User: The target is a bifunctional adenosylcobalamin biosynthesis protein from Pseudomonadota, and the binder is a 69-residue minibinder.

Target sequence: MIQLILGGARSGKSRLAEDTAKKSGLDVIYVATAQGLDEEMQVRVLHHKKQRPEYWTVIEEPILLADKLSEIDRENSLILVDCLTLWMSNLLLDEDQKLQQNECEKLLNILPALKSEIILVSNETGLGIVPIGEITRKFVDESGRLHQRLGQIADRVTFCVAGFPMILKGDKQ

Starting binder: MSPQTIIDILDRRIRRLKRIRRRLRRILRRLERENGGNGNSPTSRIIKRIIRIIRKVMRKLQRMIIALL

Computed backbone of the complex, before any changes:
């Protein structure tokens, strides 16, 4: 089962994803996509506030997400990716102009073949500001394109608003 | 100042930093060739440190943009 959880900043999307993973009863692997000092600062702040279970396996993979998912994939596990927003940022800031497209295609290709349950967390960025700058516009456009393609693959799509889930695709649990 | 204006300023800053990083990478490649493939000269080490700082700043600026989107 693949679930995509979307929402704005402070929407509760990460808490929803963590609660879903806790309730699964599966072996949870948490994949963090933030890089370096940013990840360190986020984890420290969020850990104190979110109280993510310390017994979860935590893996940092800011770039090669598809390869990492294939490596750790197992039956009776759940992989929680937090988040595709920072992953896209990492890809687009890289010097390799082809990295973003290549990594997104790799992820989309491997997801249907995974044995693990998958939860993907990402920001919805298309409901507000229409950016003019080249960097921001590409981030918004490429995130939107990725989300549309993930929506076709995912069994469930949830939009988190004010801490409440809105099911856009898939059966209620 | 509007979130749109802030985003535009940050976007321009990131573009400028990417250009500087590209120039520094070209300098590093030239220095390595001039030093027989040795990439660890004192000058090269300083430039590598500057590139790391640029990457950290760009990452922070991008996160500021994301928070406003």
């Amino acid at each position: 089962m693949i679930q995509l959880i979307l929402g704005g900043a402070r929407s509760g999307k990460s808490r929803l994803a963590e609660d879903t993973a806790k309730k699964s009863g599966l072996d949870v692997i948490y994949v963090a996509t933030a890089q370096g000092l940013d990840e360190e600062m986020q984890v420290r702040v969020l850990h104190h506030k979110k109280q993510r279970p310390e017994y979860w396996t935590v893996i940092e993979e800011p770039i090669l997400l598809a390869d990492k998912l294939s490596e750790i994939d197992r039956e009776n596990s759940l992989i929680l990716v937090d988040c595709l927003t920072l992953w896209m940022s990492n890809l687009l800031l890289d010097e390799d102009q082809k990295l973003q497209q290549n990594e997104c295609e790799k992820l989309l290709n491997i997801l249907p073949a995974l044995k693990s349950e998958i939860i993907l967390v990402s920001n919805e960025t298309g409901l507000g500001i229409v950016p003019i700058g080249e960097i921001t516009r590409k981030f918004v456009d490429e995130s939107g394109r990725l989300h549309q393609r993930l929506g076709q693959i995912a069994d469930r799509v949830t939009f988190c608003v004010a801490g409440f889930p809105m099911i856009l695709k898939g059966d209620k649990q | 100042m509007s979130p749109q204006t802030i985003i535009d300023i940050l976007d321009r800053r990131i573009r400028r930093l990417k250009r500087i990083r590209r120039r520094l990478r070209r300098i590093l490649r030239r220095l390595e060739r001039e030093n027989g493939g040795n990439g660890n000269s004192p000058t090269s080490r300083i430039i590598k440190r500057i590139i790391r700082i640029i990457r950290k700043v760009m990452r922070k600026l991008q996160r500021m943009i994301i928070a406003l989107l």

Where do they meet?

Model: The site spans target helices and loops, with a hydrophobic patch around L92, L93, I135 and F139, accessible backbone at E134 to T136, and acidic D38 and E95. The binder lays two helices against it. All structures and binding outcomes here are computed, not measured. Each design is compared with the baseline, the best so far, initially the starting binder.

User: Does R15Q make the binder hold the target more tightly or more loosely?

Model: Neither; it is predicted to bind about as well. Arginine and glutamine both rest against target I135 from the binder's first helix, suggesting that this contact needs no charge. The baseline keeps R15.

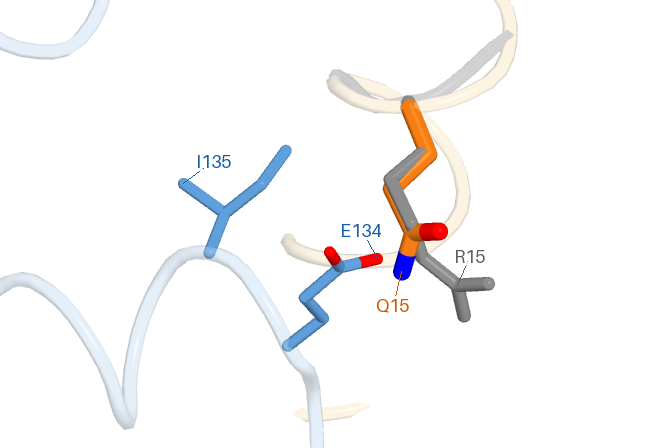
R15Q beside target E134 and I135, with the old side chain gray, the new one orange and target residues blue. The close-ups each come from a single predicted structure, whose polar contacts are dashed; the text goes by what most predictions agree on, which may be fewer bonds.

User: Does the I66Q design bind less well than the baseline?

Model: Yes, it is predicted to bind less well, so I66 stays. This second-helix isoleucine lies against target T85 and F139, whereas glutamine leaves the binder without a reliable placement. A polar amide probably suits the aromatic F139 less well.

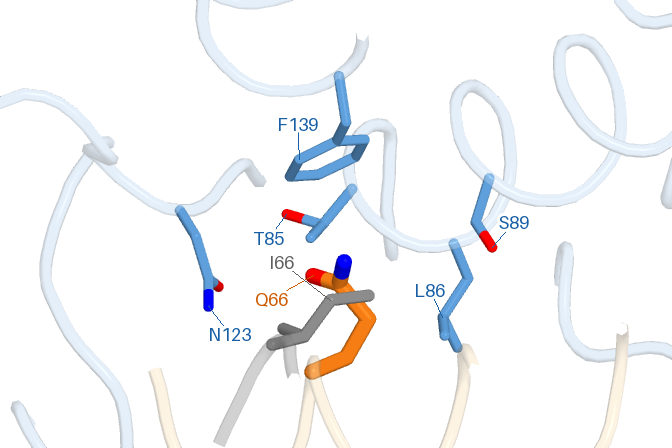
I66Q with target T85, L86, S89, N123 and F139.

User: What happens to affinity when Q62F is introduced?

Model: Predicted affinity rises sharply, and this design becomes the baseline. On the second helix, glutamine touches only target L93, while phenylalanine reaches S89, L92, L93, I135 and F139. The ring likely fills a hydrophobic hollow between target helices. Meanwhile, binder R15 shifts from target I135 to E134, and binder R21 loses its salt bridge to target E95.

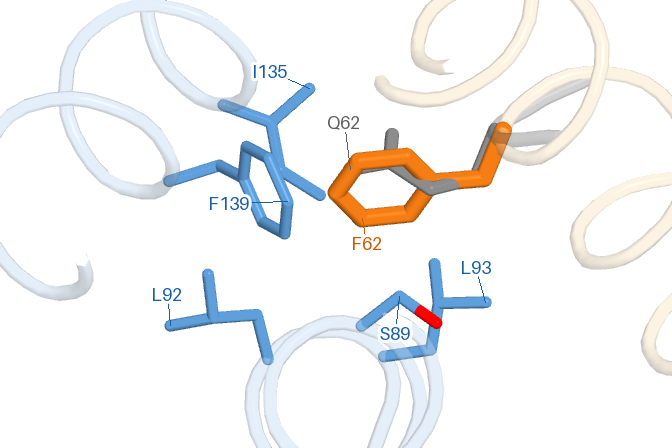
Q62F with target S89, L92, L93, I135 and F139.

User: Say what R59K does to the interaction.

Model: It greatly loosens the modelled interaction, so R59 stays. This second-helix arginine touches target Q35 and hydrogen-bonds to its backbone; lysine bonds to Q35 and leans on target L93. Elsewhere, binder Q4 and R63 gain contacts, but R15 leaves target E134 and K18 loses its bond to the target's L92 backbone. Positive charge alone seems insufficient, and arginine's longer, forked side chain may matter.

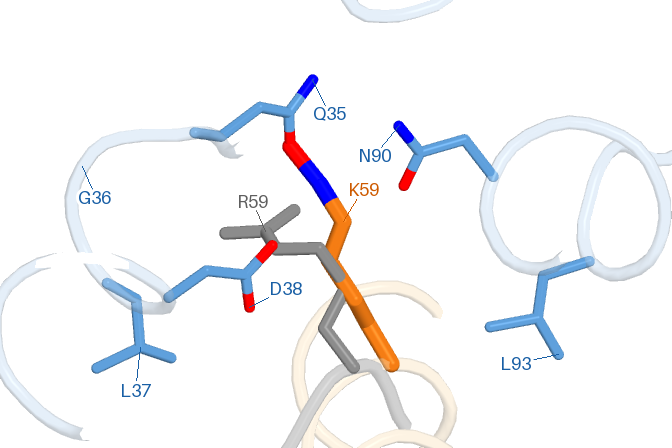
R59K with target Q35, D38, L93 and their neighbours.

User: Does R15I tend to improve or spoil binding?

Model: It seems to do neither in the predictions, and the baseline stands. Isoleucine keeps arginine's contact with target E134 and adds I135, while binder D11 stops resting on I135 and binder K56 leaves target L37. These small shifts may cancel.

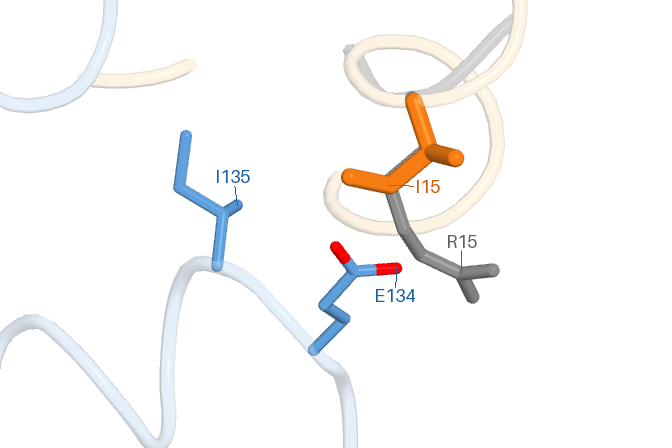
R15I beside target E134 and I135.

User: Does D11Y compromise binding?

Model: Yes, it severely compromises predicted binding, so D11 stays. From the first helix, aspartate hydrogen-bonds to the backbone of target E134, I135 and T136, and to the T136 side chain. With tyrosine, no dependable bound arrangement emerges. A small carboxylate suits the exposed amide groups at the start of a helix, a fit that a bulky ring probably cannot reproduce.

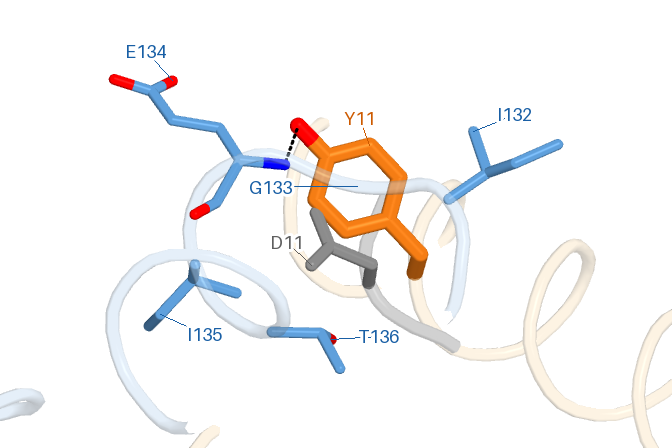
D11Y beside target I132 through T136.

User: Is binding tighter or looser with M58K?

Model: Far looser, according to the prediction, and M58 is kept. This second-helix methionine sits against target L93, while the lysine design cannot be placed with confidence. The likely cost is putting a charge against a hydrophobic side chain.

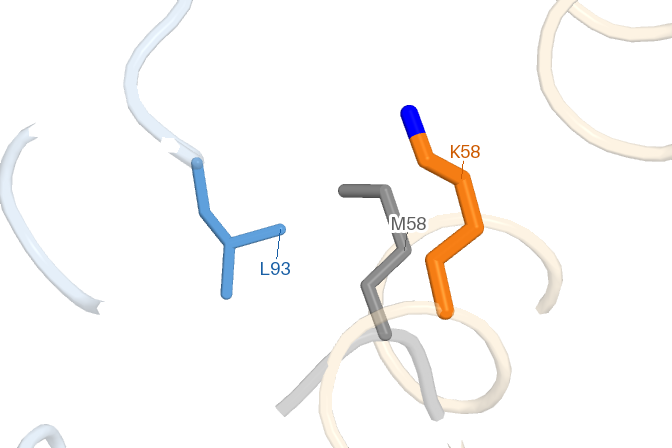
M58K beside target L93.

User: Does the D8Y design bind less well?

Model: No, it is predicted to bind better, and Y8 joins F62 in the baseline. Aspartate on the first helix only grazes target I132 and G133, whereas tyrosine settles against I132, plausibly giving that loop a broader nonpolar partner. Binder R63 also gains target M41, while binder I7 and K56 lose target I129 and L37, respectively.

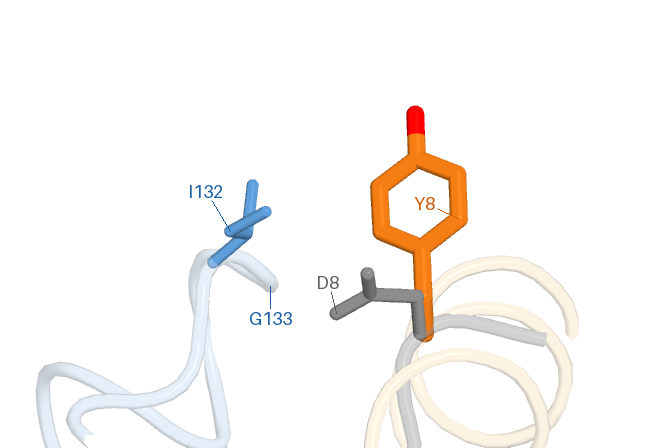
D8Y beside target I132 and G133.

User: What happens to affinity when R15I goes into this baseline?

Model: Computed affinity holds steady, so the mutation is not adopted here. Both side chains touch target E134. Binder Y8 gains target G133, R21 regains its salt bridge to target E95 and R63 bonds to the target's Q35 backbone, while D11 no longer rests on target I135. Extra contacts need not bring a better outcome.

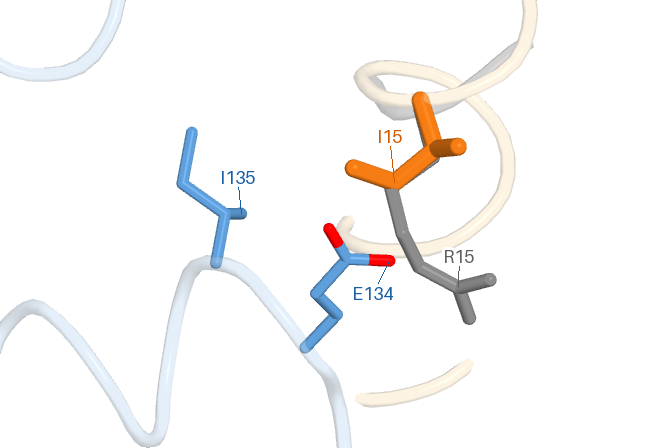
R15I with target E134 and I135.

User: Say what R15L and L69Y together do to the interaction.

Model: Nothing notable; the modelled interaction holds, as does the baseline. Binder L15 meets target E134 as arginine does. At the binder's tip, Y69 keeps leucine's contacts with target T125, T136 and V140 but trades F139 for I129, also bonding to its backbone. Binder I7 regains I129 too. The exchange may be roughly even.

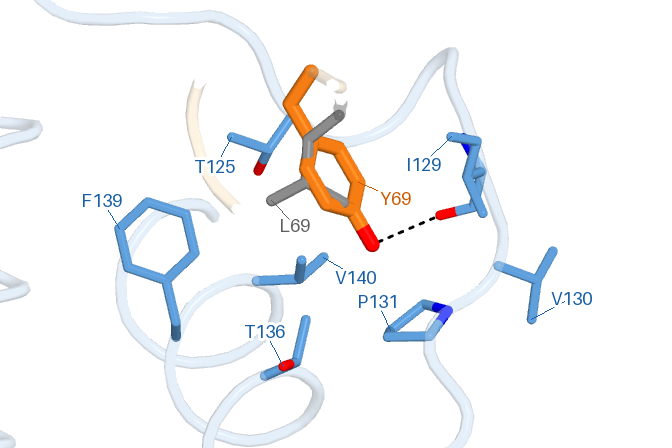
L69Y with target T125, I129, T136, F139, V140 and their neighbours.

User: Does A67D improve or spoil binding?

Model: It is expected to do neither, leaving the baseline unchanged. Neither alanine nor aspartate at this second-helix position keeps a lasting contact with the target, which probably explains the tolerance.

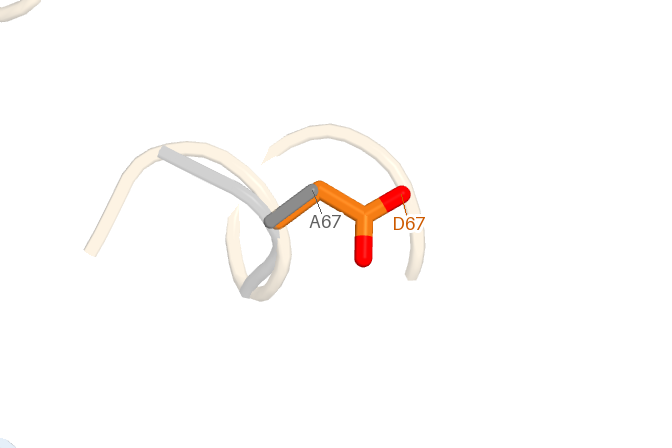
A67D, with no target residue close enough to draw.

User: Do R15I and R55E together compromise binding?

Model: No, they are a predicted improvement, and both enter the baseline. Binder I15 keeps the contact with target E134, Y8 gains target G133, and D11 stops resting on target I135. On the second helix, R55 has no steady partner, while E55 sits near target E95, where like charges should repel. Since R15I alone changes little, R55E or the pairing seems responsible, but the contacts do not explain the gain.

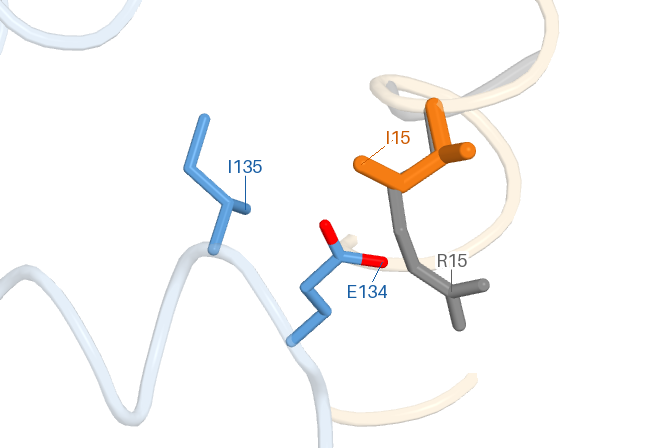
R15I next to target E134 and I135.

User: Does the design with D11L and R63S bind more tightly or more loosely?

Model: Much more loosely in the prediction, with no trustworthy binding position, so neither is kept. Leucine cannot make binder D11's hydrogen bonds to target E134 through T136. Serine removes the second-helix arginine that touches target L86 and forms a salt bridge with D38. The D11Y result makes losing aspartate a plausible cause, but this design cannot separate the mutations.

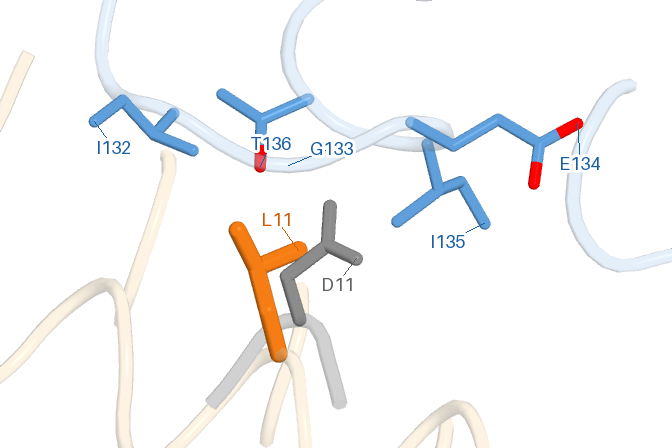
D11L beside target I132 through T136.

User: Does the R63L design bind less well than the baseline?

Model: No, it is predicted to bind about as well, and R63 stays. Leucine gives up target L86 and the D38 salt bridge for L37, M41, V45 and L46, while binder A67 gains target V45. New hydrophobic contact may offset the lost charge pair.

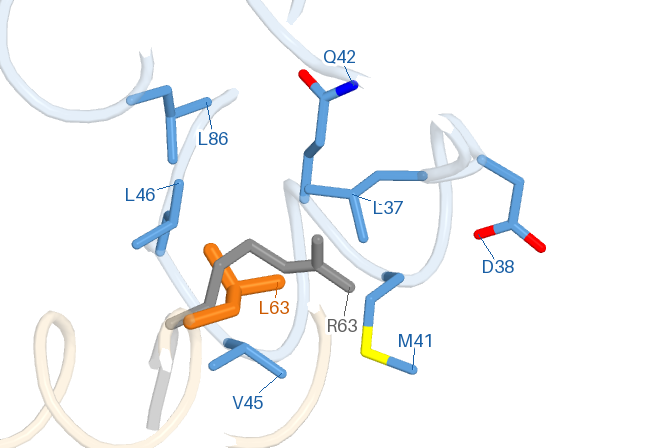
R63L with target L37, D38, M41, Q42, V45, L46 and L86.

User: What happens to affinity with I6Q?

Model: Predicted affinity holds steady, and the baseline keeps I6. Neither residue at this first-helix position consistently meets the target, so its polarity seems to matter little.

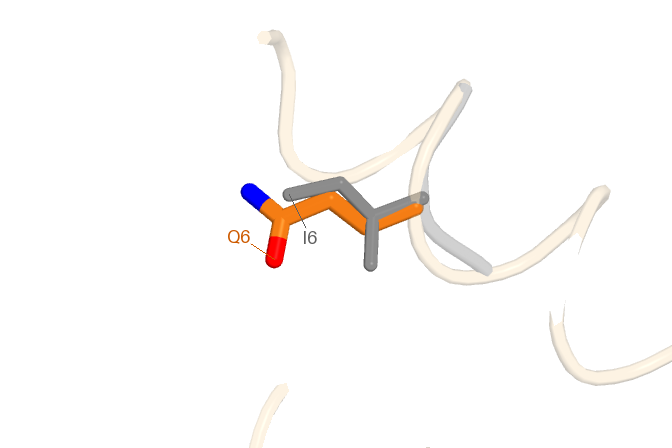
I6Q, with no target residue near enough to show.

User: Say what Q4S does to the interaction.

Model: Nothing notable in the prediction, so Q4 remains. Early in the first helix, glutamine touches target I129 and hydrogen-bonds to the V130 backbone, while the shorter serine merely brushes I129. That bond appears dispensable.

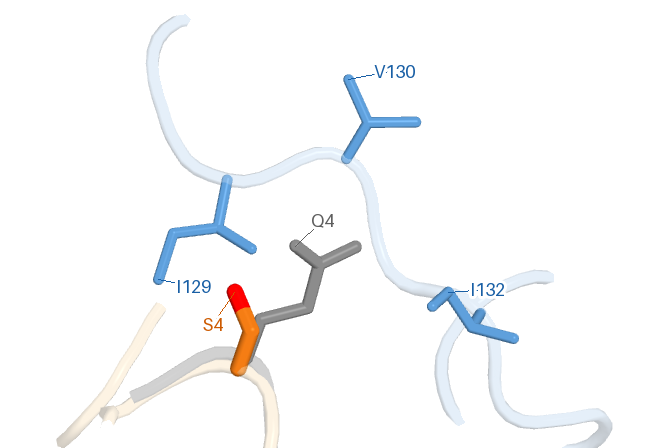
Q4S with target I129, V130 and I132.

User: Does M64R tend to improve or spoil binding?

Model: Neither, as modelled, and the baseline stands. This second-helix position has no persistent target contact with either side chain, which may be why it accepts a charge. Binder R59 picks up target G36 without evident benefit.

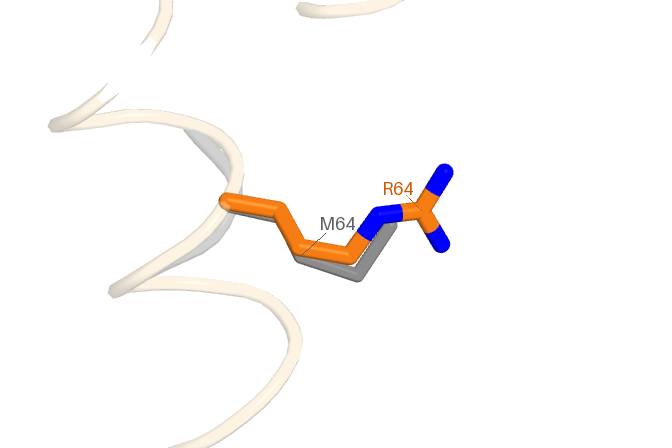
M64R, with no target residue within drawing range.

User: Does K60Y compromise binding?

Model: No, predicted binding roughly matches the baseline, which keeps K60. Lysine on the second helix has no regular target partner, whereas tyrosine touches and hydrogen-bonds to target D38. That bond may only replace those the aspartate would make with water.

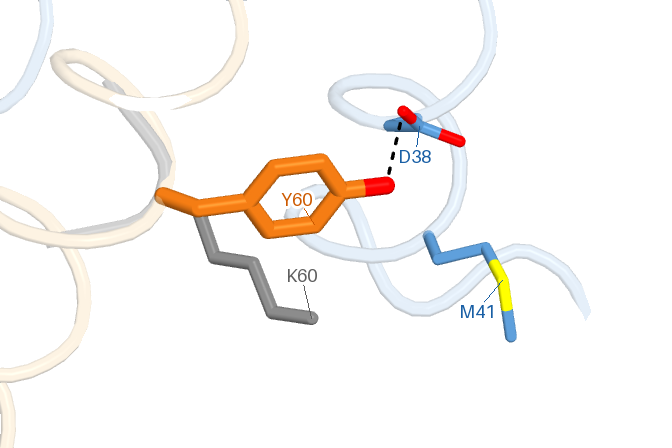
K60Y beside target D38 and M41.

User: Which design is best overall?

Model: The one carrying D8Y, R15I, R55E and Q62F. It has a confidently modelled interface and is predicted to bind far better than the starting binder.

Its sequence: MSPQTIIYILDRRIIRLKRIRRRLRRILRRLERENGGNGNSPTSRIIKRIIRIIEKVMRKLFRMIIALL

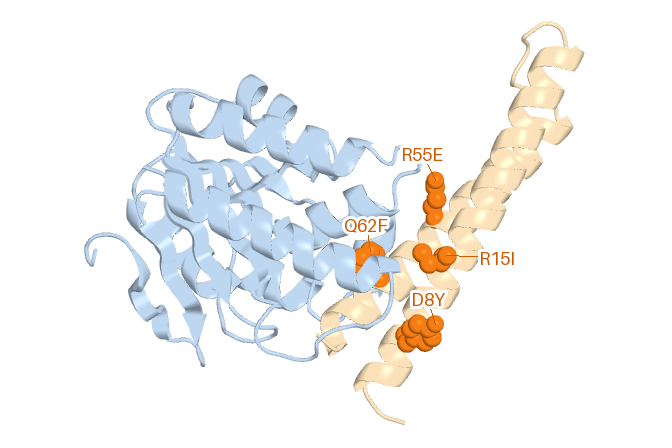
The whole final complex, with the target pale blue, the binder pale orange and side chains that differ from the start as orange spheres.

User: What does this target want from a binder?

Model: The predictions favor a hydrophobic face on the binder's second helix: an aromatic ring at 62 among target L92, L93, I135 and F139, flanked by nonpolar M58 and I66. Arginine is preferred to lysine at 59, near target Q35 and D38. On the first helix, they favor aspartate at 11 for the target backbone at E134 to T136, and tyrosine at 8 against target I132. The binder's I15 and E55 are favored as a pair, for unclear reasons.

Binder positions 4, 6, 15, 60, 64, 67 and 69 tolerate the replacements tried, and 63 accepts leucine. The predictions argue against putting polar or charged side chains at 58, 62 or 66, exchanging R59 on charge alone, or trading D11's hydrogen bonds for hydrophobic bulk.